Researcher: What surface does this antibody Fv cover on its target, a translation initiation inhibitor from Pseudomonadota?

The target sequence is: MADTIPVDLPQLAQPFSWATRAAGLMFTGHGPVDASGAIAGDTMTEQARITLDNLAKAVAAAGATMDDVAQVLVYLSDVKAMPDFDAEYRRHFRAPYPNRTCVGVQGFAHPAMRVELVAYVALPAERA

The starting Fv is: VH: QVQLQESGPGLVKPSETLSLTCTVSGFKVSRYDWHWVRQAPGKGLEWLGVITLFGEKGYNTPFTSRLTISVDTSKNQFSLKLSSVTAADTAVYYCARGTDLRFDHWGQGTLVTVSS VL: EIVLTQSPDFQSVTPKEKVTITCRASQSIDSKLHWYQQKPDQSPKLLIKHASKLESGIPSRFSGSGSGTDFTLTINSLEAEDAATYYCQQGEDLTFTFGQGTKLEIK

Predicted starting complex, target first:
């Protein structure tokens, strides 16, 4: 019984929603997709910025803030680029930070991607 | 500066394969979705198919057995093959860039006539 | 498959008139409907995206409205250059469709 949350991000042809809500949580996943729907950015720094900006946009669309993010699952093409990712991550979050796991993966659906993440966001109770 | 240009034979014999290429400039073909759309003389627009930036293909149902869309990243091109053509396949064929589930850039179109 | 049905198929119009074209979807598509203009012997051109958002460079006399299944394109003061065929379009899940088109001619 999940409802979609509209997000001002380009719609892609793949079978997914940018964000859904169920059981008081928001479920959302993001990669380095720019406003035209392209995979953008050539470096981890650029892709992290785009990805985290997309996450922030989705969180705001749910009426939440980044302080409401409970958990982030971070996937990197190369774990050695974690310092570059974290530099951008620190610009989007502040202490106390959400729970987080960061791992290296063998690849993504698009060969140009260096980062993808999943976030779970605690949403305020709906008023009656 | 951003251009999509269709190219290929303007005349194809019945039962043969219609082949078209769209040459893309200003964008990397690997980073976007690409579509083929056609328009028979005096008729409306008919979507044929898409190849996504992830390599997934979607074809309009009447064409699933005859249509192939492919990408050549080294030449920055994508292409259309439509097999077993008949006179009903006579149309202007457009290539188009897909974004946000719509078409934001179009080629000029090329007329393909299917005739003996 | 989502079917888009436009109305009317054809309309003969007078300059300066307000013109309304409709598009009906066979099932709800929220606001995921887009409008194109095609002048004779030209490629289609995007006019309206997301039912109501005017594309950059398109004159403000064009507007769009609707959500769900019923959508409208409006030309508030028709210009002679607006004689064209207009199409609505939707896309979802690797499948895309156009309406059958509405041809506007100047009287």
């Amino acid at each position: 019984m999940a409802d979609t949350i509209p997000v001002d991000l380009p719609q892609l042809a793949q079978p997914f929603s940018w964000a859904t809500r169920a059981a008081g949580l928001m479920f959302t996943g993001h990669g380095p997709v720019d406003a035209s729907g392209a995979i953008a950015g050539d470096t981890m720094t650029e892709q992290a910025r785009i990805t985290l900006d997309n996450l922030a946009k989705a969180v705001a669309a749910a009426g939440a803030t980044m302080d409401d993010v409970a958990q982030v699952l971070v996937y990197l093409s190369d774990v050695k680029a974690m310092p570059d990712f974290d530099a951008e991550y620190r610009r989007h979050f502040r202490a106390p930070y959400p729970n987080r796991t960061c791992v290296g993966v063998q690849g993504f659906a698009h060969p140009a991607m260096r980062v993808e993440l999943v976030a779970y966001v605690a949403l305020p109770a709906e008023r009656a | 500066q951003v251009q999509l240009q269709e190219s290929g034979p303007g005349l194809v014999k019945p039962s043969e394969t219609l082949s078209l290429t769209c040459t893309v400039s200003g964008f990397k073909v690997s980073r976007y979705d690409w579509h083929w759309v056609r328009q028979a003389p005096g008729k409306g627009l008919e979507w044929l198919g898409v190849i996504t930036l992830f390599g997934e293909k979607g074809y309009n149902t009447p064409f699933t057995s005859r249509l192939t869309i492919s990408v050549d990243t080294s030449k920055n091109q994508f292409s259309l093959k439509l097999s077993s053509v008949t006179a009903a396949d006579t149309a202007v064929y457009y290539c188009a860039r897909g974004t946000d589930l719509r078409f934001d850039h179009w080629g000029q179109g090329t007329l393909v006539t299917v005739s003996s | 498959e989502i079917v888009l049905t436009q109305s009317p198929d054809f309309q003969s119009v007078t300059p300066k008139e307000k013109v309304t074209i409709t598009c009906r979807a066979s099932q709800s598509i929220d606001s995921k409907l887009h409008w194109y203009q095609q002048k004779p012997d030209q490629s289609p051109k995007l006019l309206i995206k997301h039912a109501s958002k005017l594309e950059s460079g398109i004159p403000s006399r064009f507007s769009g409205s609707g959500s769900g299944t019923d959508f409208t394109l409006t030309i508030n003061s028709l210009e002679a250059e607006d004689a064209a065929t207009y199409y609505c379009q939707q896309g979802e899940d690797l499948t895309f469709t156009f309406g059958q088109g509405t041809k506007l001619e100047i009287k």

Modeller: It covers three loop segments of the target, around Pro10 to Gln14, Ser36 to Asp42 and Ala109 to Ala112. Antibody residues carry H: or L: for the heavy or light chain, unprefixed residues are the target's, and numbering is sequential along each chain. Every structure and binding outcome here is computed, and none is measured.

Researcher: What does H:Tyr32Gln/H:Thr52Asp do to the starting design?

Modeller: It brings a large predicted loss. At the start, H:Tyr32 in CDR-H1 rests against Ala38, and H:Thr52 in CDR-H2 hydrogen-bonds to Gln14. The variant cannot be placed reliably on the target, and the effects of its two swaps cannot be separated.

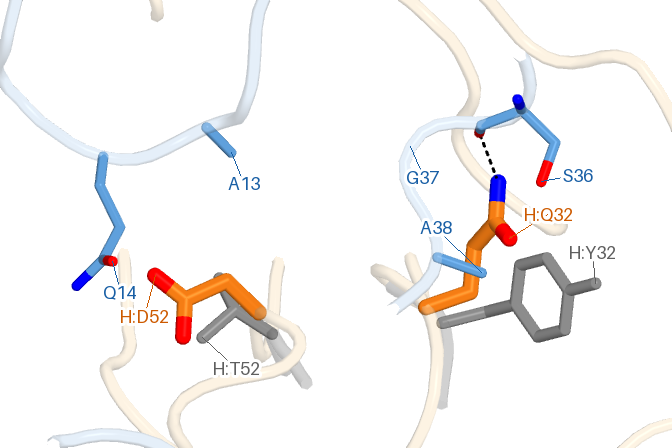
H:Tyr32Gln/H:Thr52Asp near Gln14 and Ala38, with old side chains in gray, new ones in orange and target residues in blue. Only one of the repeated predictions is pictured each time, with dashes for its possible hydrogen bonds; the text follows the consensus of the predictions, so the two can differ.

Researcher: And L:Asp93Trp, in CDR-L3?

Modeller: Computed binding goes down sharply. The aspartate only grazes Ala13 and Pro15, and with tryptophan no dependable binding arrangement emerges. There may be too little room at this edge for a bulky ring.

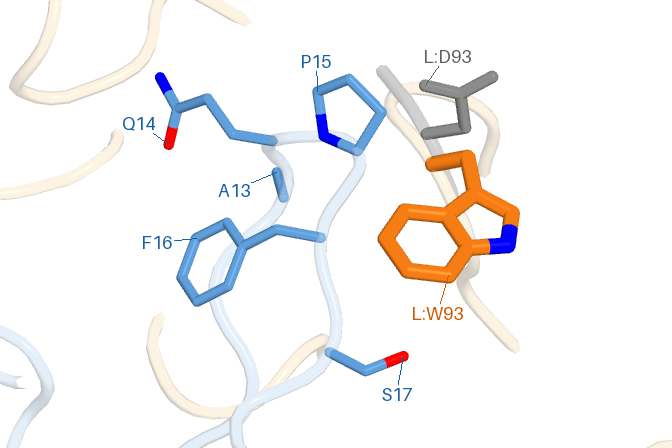
L:Asp93Trp beside the target stretch from Ala13 to Ser17.

Researcher: How does H:Tyr32Arg fare?

Modeller: Predicted binding is reduced. The tyrosine ring that covers Ala38 is removed, and where the arginine would sit is uncertain. A charged group is plausibly a poorer partner for alanine's methyl.

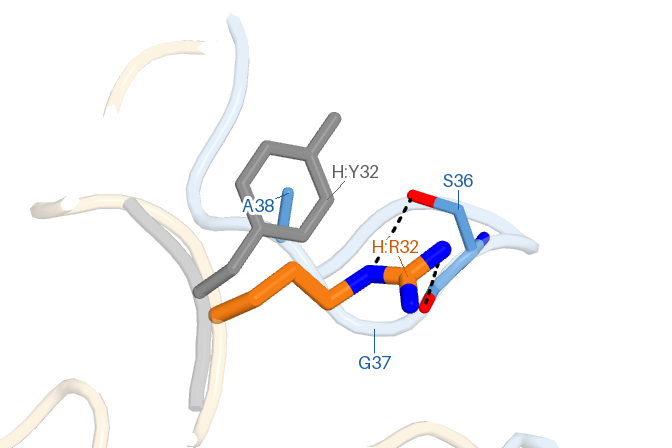
H:Tyr32Arg with target Ser36, Gly37 and Ala38.

Researcher: What about H:Arg31Tyr/H:Asp33Ser, in the same loop?

Modeller: The predicted effect is strongly negative. H:Arg31 forms a salt bridge with Asp42, hydrogen-bonds to the Ile39 backbone and lies against Ile39 and Ala112, whereas H:Asp33 just brushes Ala13. Tyrosine cannot replace that charge pairing, which is a likely cause, but the swaps come together and the variant's geometry is unresolved.

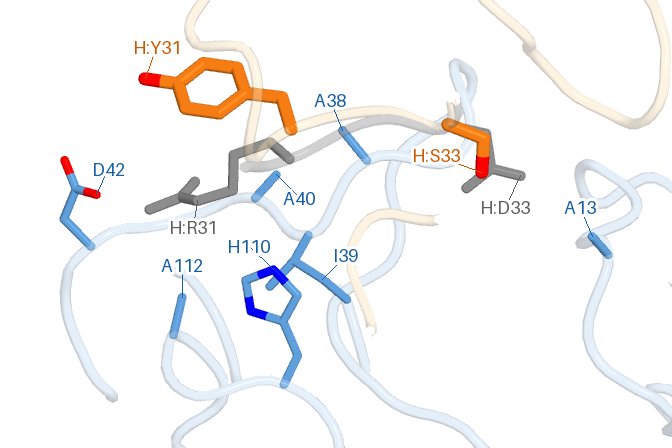
H:Arg31Tyr/H:Asp33Ser overlaid on the earlier design's pose, near target Ala13, Ile39 and Asp42.

Researcher: What happens with H:Phe54Gly?

Modeller: It is expected to reduce affinity greatly. This CDR-H2 ring nestles against Gln14, Ala109 and His110, bridging two target segments. Glycine has no side chain to fill that space, which probably explains why no convincing complex is predicted.

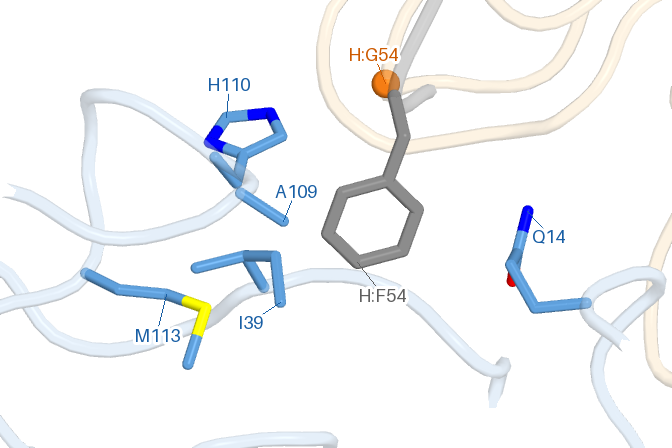
H:Phe54Gly overlaid on the earlier design's pose, near target Gln14, Ala109 and His110.

Researcher: And L:Asp93Gly?

Modeller: That gives a predicted gain and becomes the running best. Glycine keeps a faint contact with Ala13 and no longer reaches Pro15. Elsewhere, H:Arg31 stops packing against Ile39, and H:Thr52 loses its hydrogen bond to Gln14, so the contacts do not explain the gain. Given the tryptophan result, this position may simply prefer a small or flexible residue.

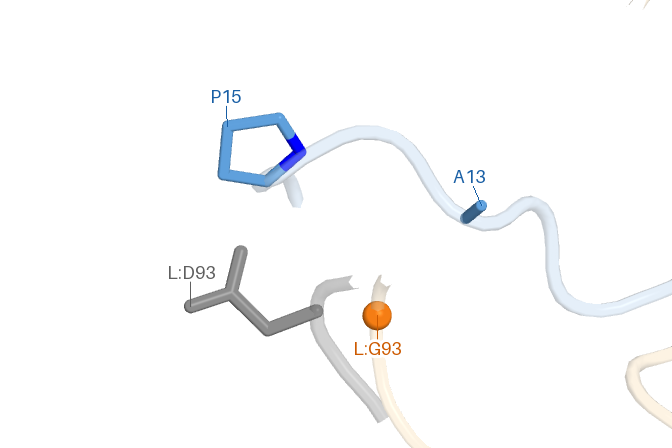
L:Asp93Gly with target Ala13 and Pro15.

Researcher: With that glycine kept, what does H:Ser30Tyr/H:Leu101Thr do?

Modeller: Computed binding goes down steeply. In the running best, H:Ser30 makes a backbone hydrogen bond to His110, and H:Leu101 in CDR-H3 sits against Gln11 and Ala13. Tyrosine might crowd the first site, or the shorter, more polar threonine might underfill the second. There is no trustworthy structure to decide between them.

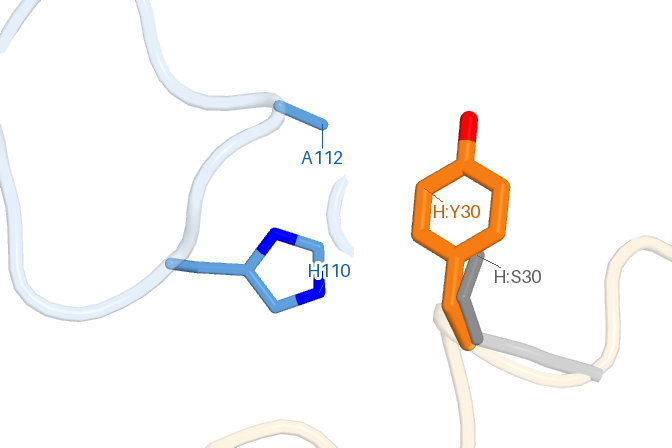
The H:Ser30Tyr swap near target His110 and Ala112.

Researcher: What about reversing a charge with H:Glu56Lys?

Modeller: The predicted loss is large. This CDR-H2 glutamate hydrogen-bonds to Gln14, and the lysine variant has no well-defined placement. A carboxylate accepts hydrogen bonds while lysine's amine donates them, so lysine may be mismatched with the group Gln14 presents.

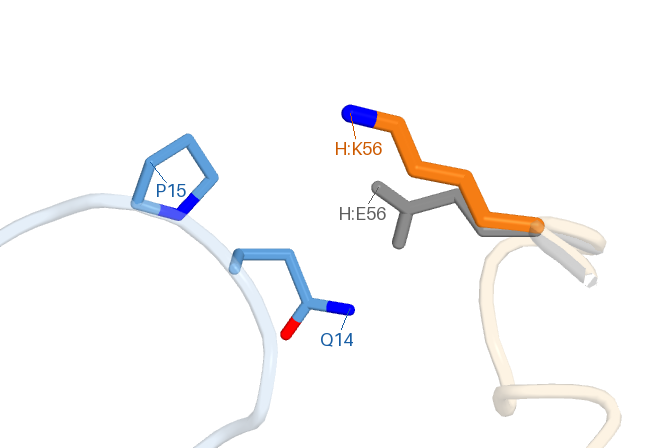
H:Glu56Lys overlaid on the earlier design's pose, beside target Gln14 and Pro15.

Researcher: How does H:Tyr32Asp/H:Leu101Thr compare with the running best?

Modeller: Predicted binding is greatly reduced, and the new contacts are unknown. The ring on Ala38 and the leucine on Gln11 and Ala13 both give way to smaller, polar side chains. Both variants carrying H:Leu101Thr fare badly, which casts suspicion on it without isolating it.

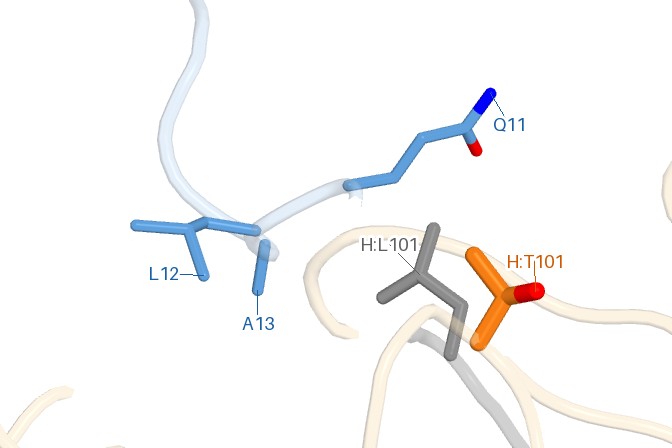
The H:Leu101Thr swap overlaid on the earlier design's pose, near target Gln11, Leu12 and Ala13.

Researcher: And H:Leu101Arg/L:Gly93Asn?

Modeller: The predicted effect is strongly negative. Both original residues lie near Ala13, the leucine closely and the glycine marginally. Adding charge and bulk around that small nonpolar residue could be unfavorable, though the modelled complex is too uncertain to show it.

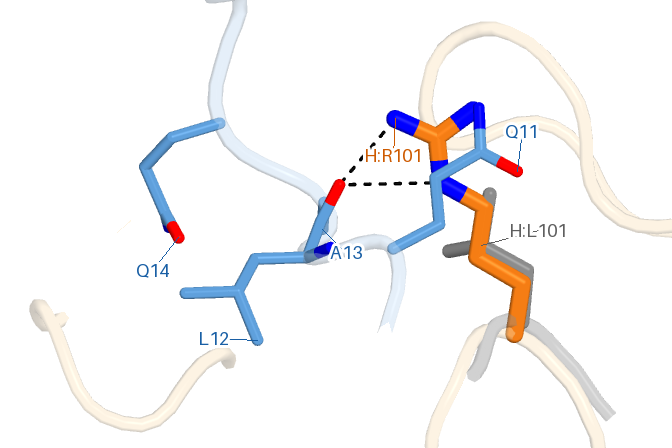
The H:Leu101Arg swap beside target Gln11 through Gln14.

Researcher: What does H:Glu56Leu give?

Modeller: A predicted loss, though a milder one than with lysine. Leucine only skims Gln14 and cannot make glutamate's hydrogen bond. H:Thr52 regains its own bond to Gln14, apparently without making up the difference. The two swaps at H:Glu56 suggest that an acceptor or a negative charge is useful here.

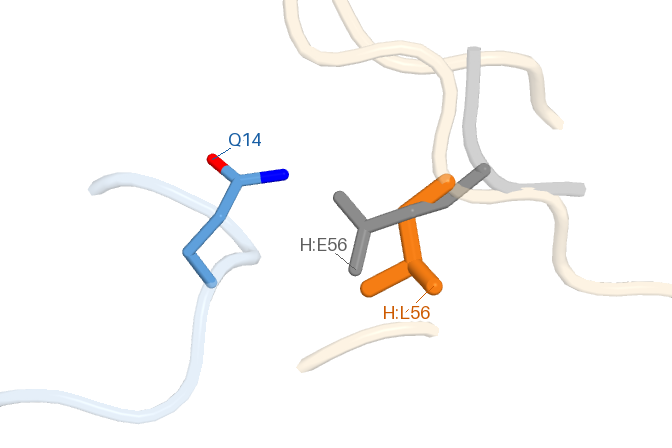
H:Glu56Leu next to target Gln14.

Researcher: What about H:Tyr32Gln/H:Leu53Met?

Modeller: Computed binding goes up, and both swaps join the running best. H:Gln32 still lies against Ala38 and adds hydrogen bonds to the backbones of Ser36 and Ala38. H:Met53 keeps leucine's contacts with Ile39 and His110 and adds a backbone hydrogen bond to His110. H:Arg31 also recovers its packing against Ile39 and Ala112. Either swap could supply the gain. Since glutamine is acceptable here, H:Thr52Asp looks the likelier problem in the first variant, although the backgrounds differ.

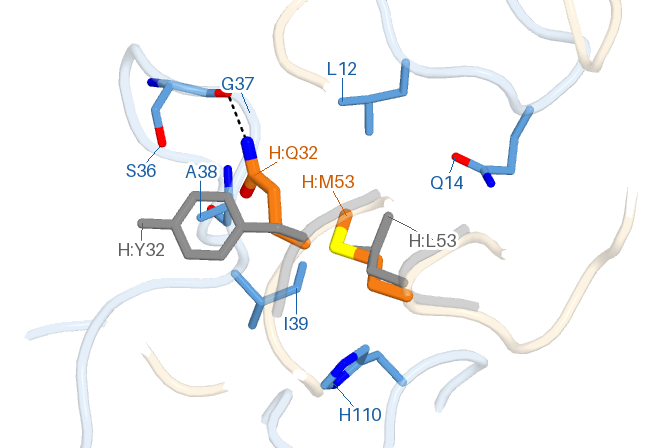
H:Tyr32Gln/H:Leu53Met with target Ser36, Ala38, Ile39 and His110.

Researcher: From there, how does H:Met53Phe/H:Leu101His do?

Modeller: It is expected to reduce affinity substantially. Rigid rings replace the flexible methionine against Ile39 and His110 and the leucine against Gln11 and Ala13. Either ring might fit poorly, but the variant yields no reliable complex to inspect.

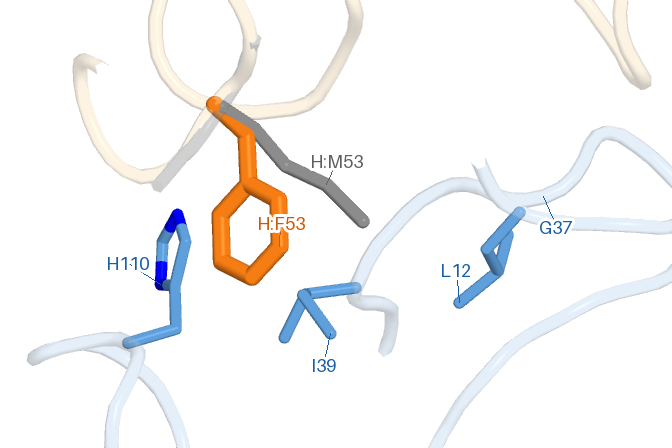
The H:Met53Phe swap overlaid on the earlier design's pose, near target Ile39 and His110.

Researcher: And H:Gln32Met/H:Thr99Ala?

Modeller: Predicted binding is improved, making this the running best. H:Met32 gives up glutamine's two hydrogen bonds and instead stretches along Ser36, Gly37 and Ala38. In CDR-H3, H:Ala99 hardly reaches Ser36, which threonine presses against. Broader packing over this run of small residues may be worth more than hydrogen bonds that must compete with water, but the alanine could contribute too.

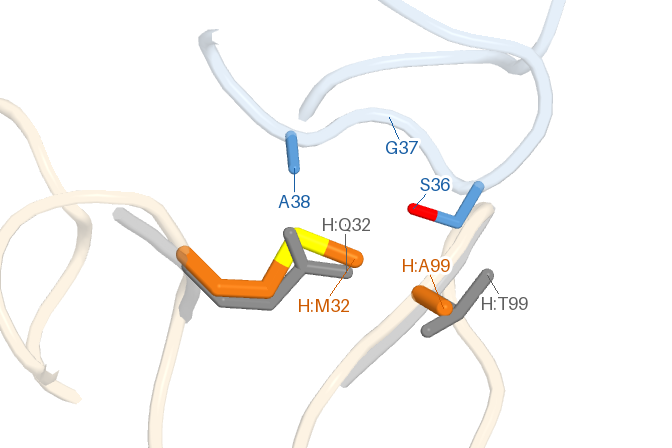
H:Gln32Met/H:Thr99Ala with target Ser36, Gly37 and Ala38.

Researcher: What follows from H:Phe54Gln/H:Asp100Ile?

Modeller: A large predicted loss, with no settled binding geometry. The variant removes the ring spanning Gln14, Ala109 and His110, along with an aspartate that leans on Pro10 and hydrogen-bonds to the Gln11 backbone. Glutamine lacks the broad nonpolar face and isoleucine's side chain cannot hydrogen-bond, so both may matter.

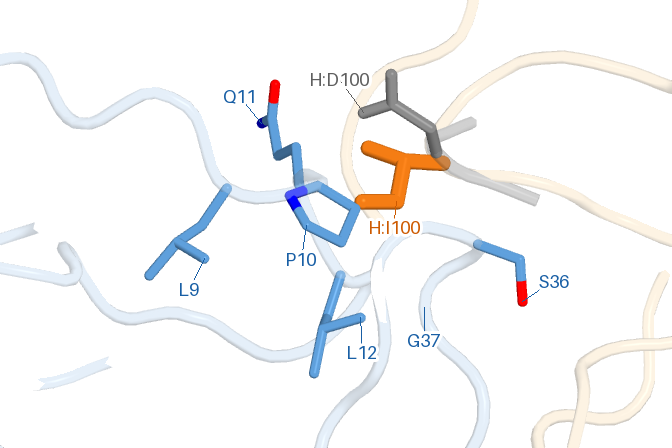
The H:Asp100Ile swap overlaid on the earlier design's pose, near target Pro10 and Gln11.

Researcher: And H:Arg31Trp/H:Phe54Gln?

Modeller: Computed binding goes far down. The same phenylalanine is removed, this time with the arginine that pairs with Asp42 and bonds to the Ile39 backbone. The new side chains cannot be located with confidence, but tryptophan has no charge for a salt bridge, so two anchors are plausibly weakened at once.

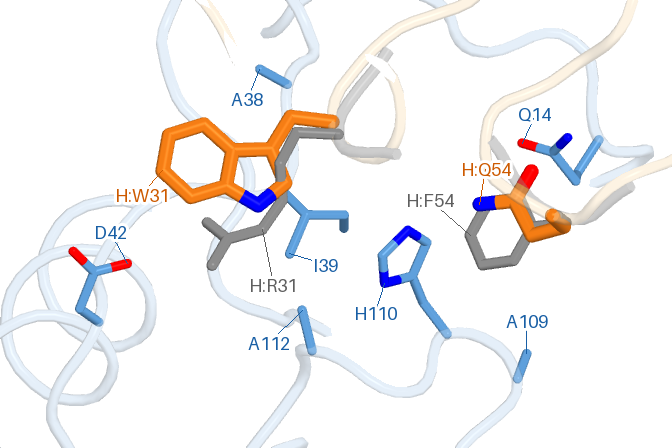
H:Arg31Trp/H:Phe54Gln overlaid on the earlier design's pose, near target Gln14, Ile39, Asp42 and His110.

Researcher: Which design is best overall?

Modeller: The one carrying H:Tyr32Met/H:Leu53Met/H:Thr99Ala/L:Asp93Gly relative to the start. Its predicted binding is greatly improved, and its interface is modelled with confidence.

Its sequence is: VH: QVQLQESGPGLVKPSETLSLTCTVSGFKVSRMDWHWVRQAPGKGLEWLGVITMFGEKGYNTPFTSRLTISVDTSKNQFSLKLSSVTAADTAVYYCARGADLRFDHWGQGTLVTVSS VL: EIVLTQSPDFQSVTPKEKVTITCRASQSIDSKLHWYQQKPDQSPKLLIKHASKLESGIPSRFSGSGSGTDFTLTINSLEAEDAATYYCQQGEGLTFTFGQGTKLEIK

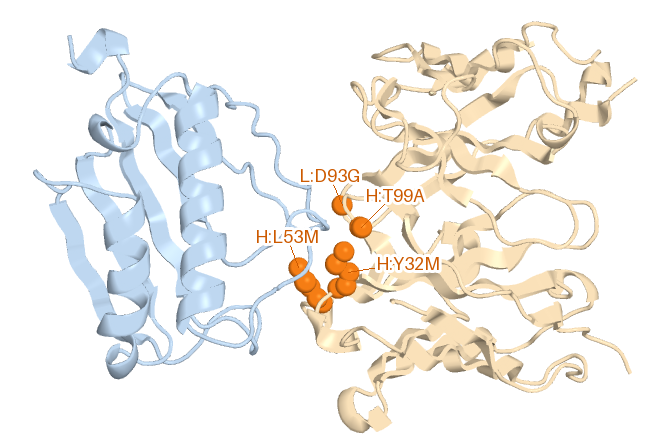
The whole final complex, with the target in pale blue, the binder in pale orange and side chains that differ from the start as orange spheres.

Researcher: So what does this target want from a binder?

Modeller: The predictions favor an interface carried mainly by the heavy chain. On the Ser36 to Asp42 loop, they favor positively charged H:Arg31 for Asp42 and the Ile39 backbone, with flexible, uncharged H:Met32 along Ser36 to Ala38 and H:Phe27 also on Ala38. Around His110, they favor nonpolar H:Met53 and aromatic H:Phe54, beside the backbone hydrogen bond of H:Ser30. On the Pro10 to Gln14 segment, H:Glu56 and H:Asp100 supply hydrogen-bond acceptors and H:Leu101 an aliphatic surface, while L:Lys32 and L:Glu92 hydrogen-bond to Gln11. Small residues suit the margins, with L:Gly93 favored and H:Ala99 at least tolerated.

The predictions argue against removing the H:Phe54 ring, putting lysine or leucine at H:56, arginine at H:32 or tryptophan at L:93. They also disfavor every variant that replaces H:Arg31, H:Asp100 or H:Leu101, though that evidence comes only from paired swaps.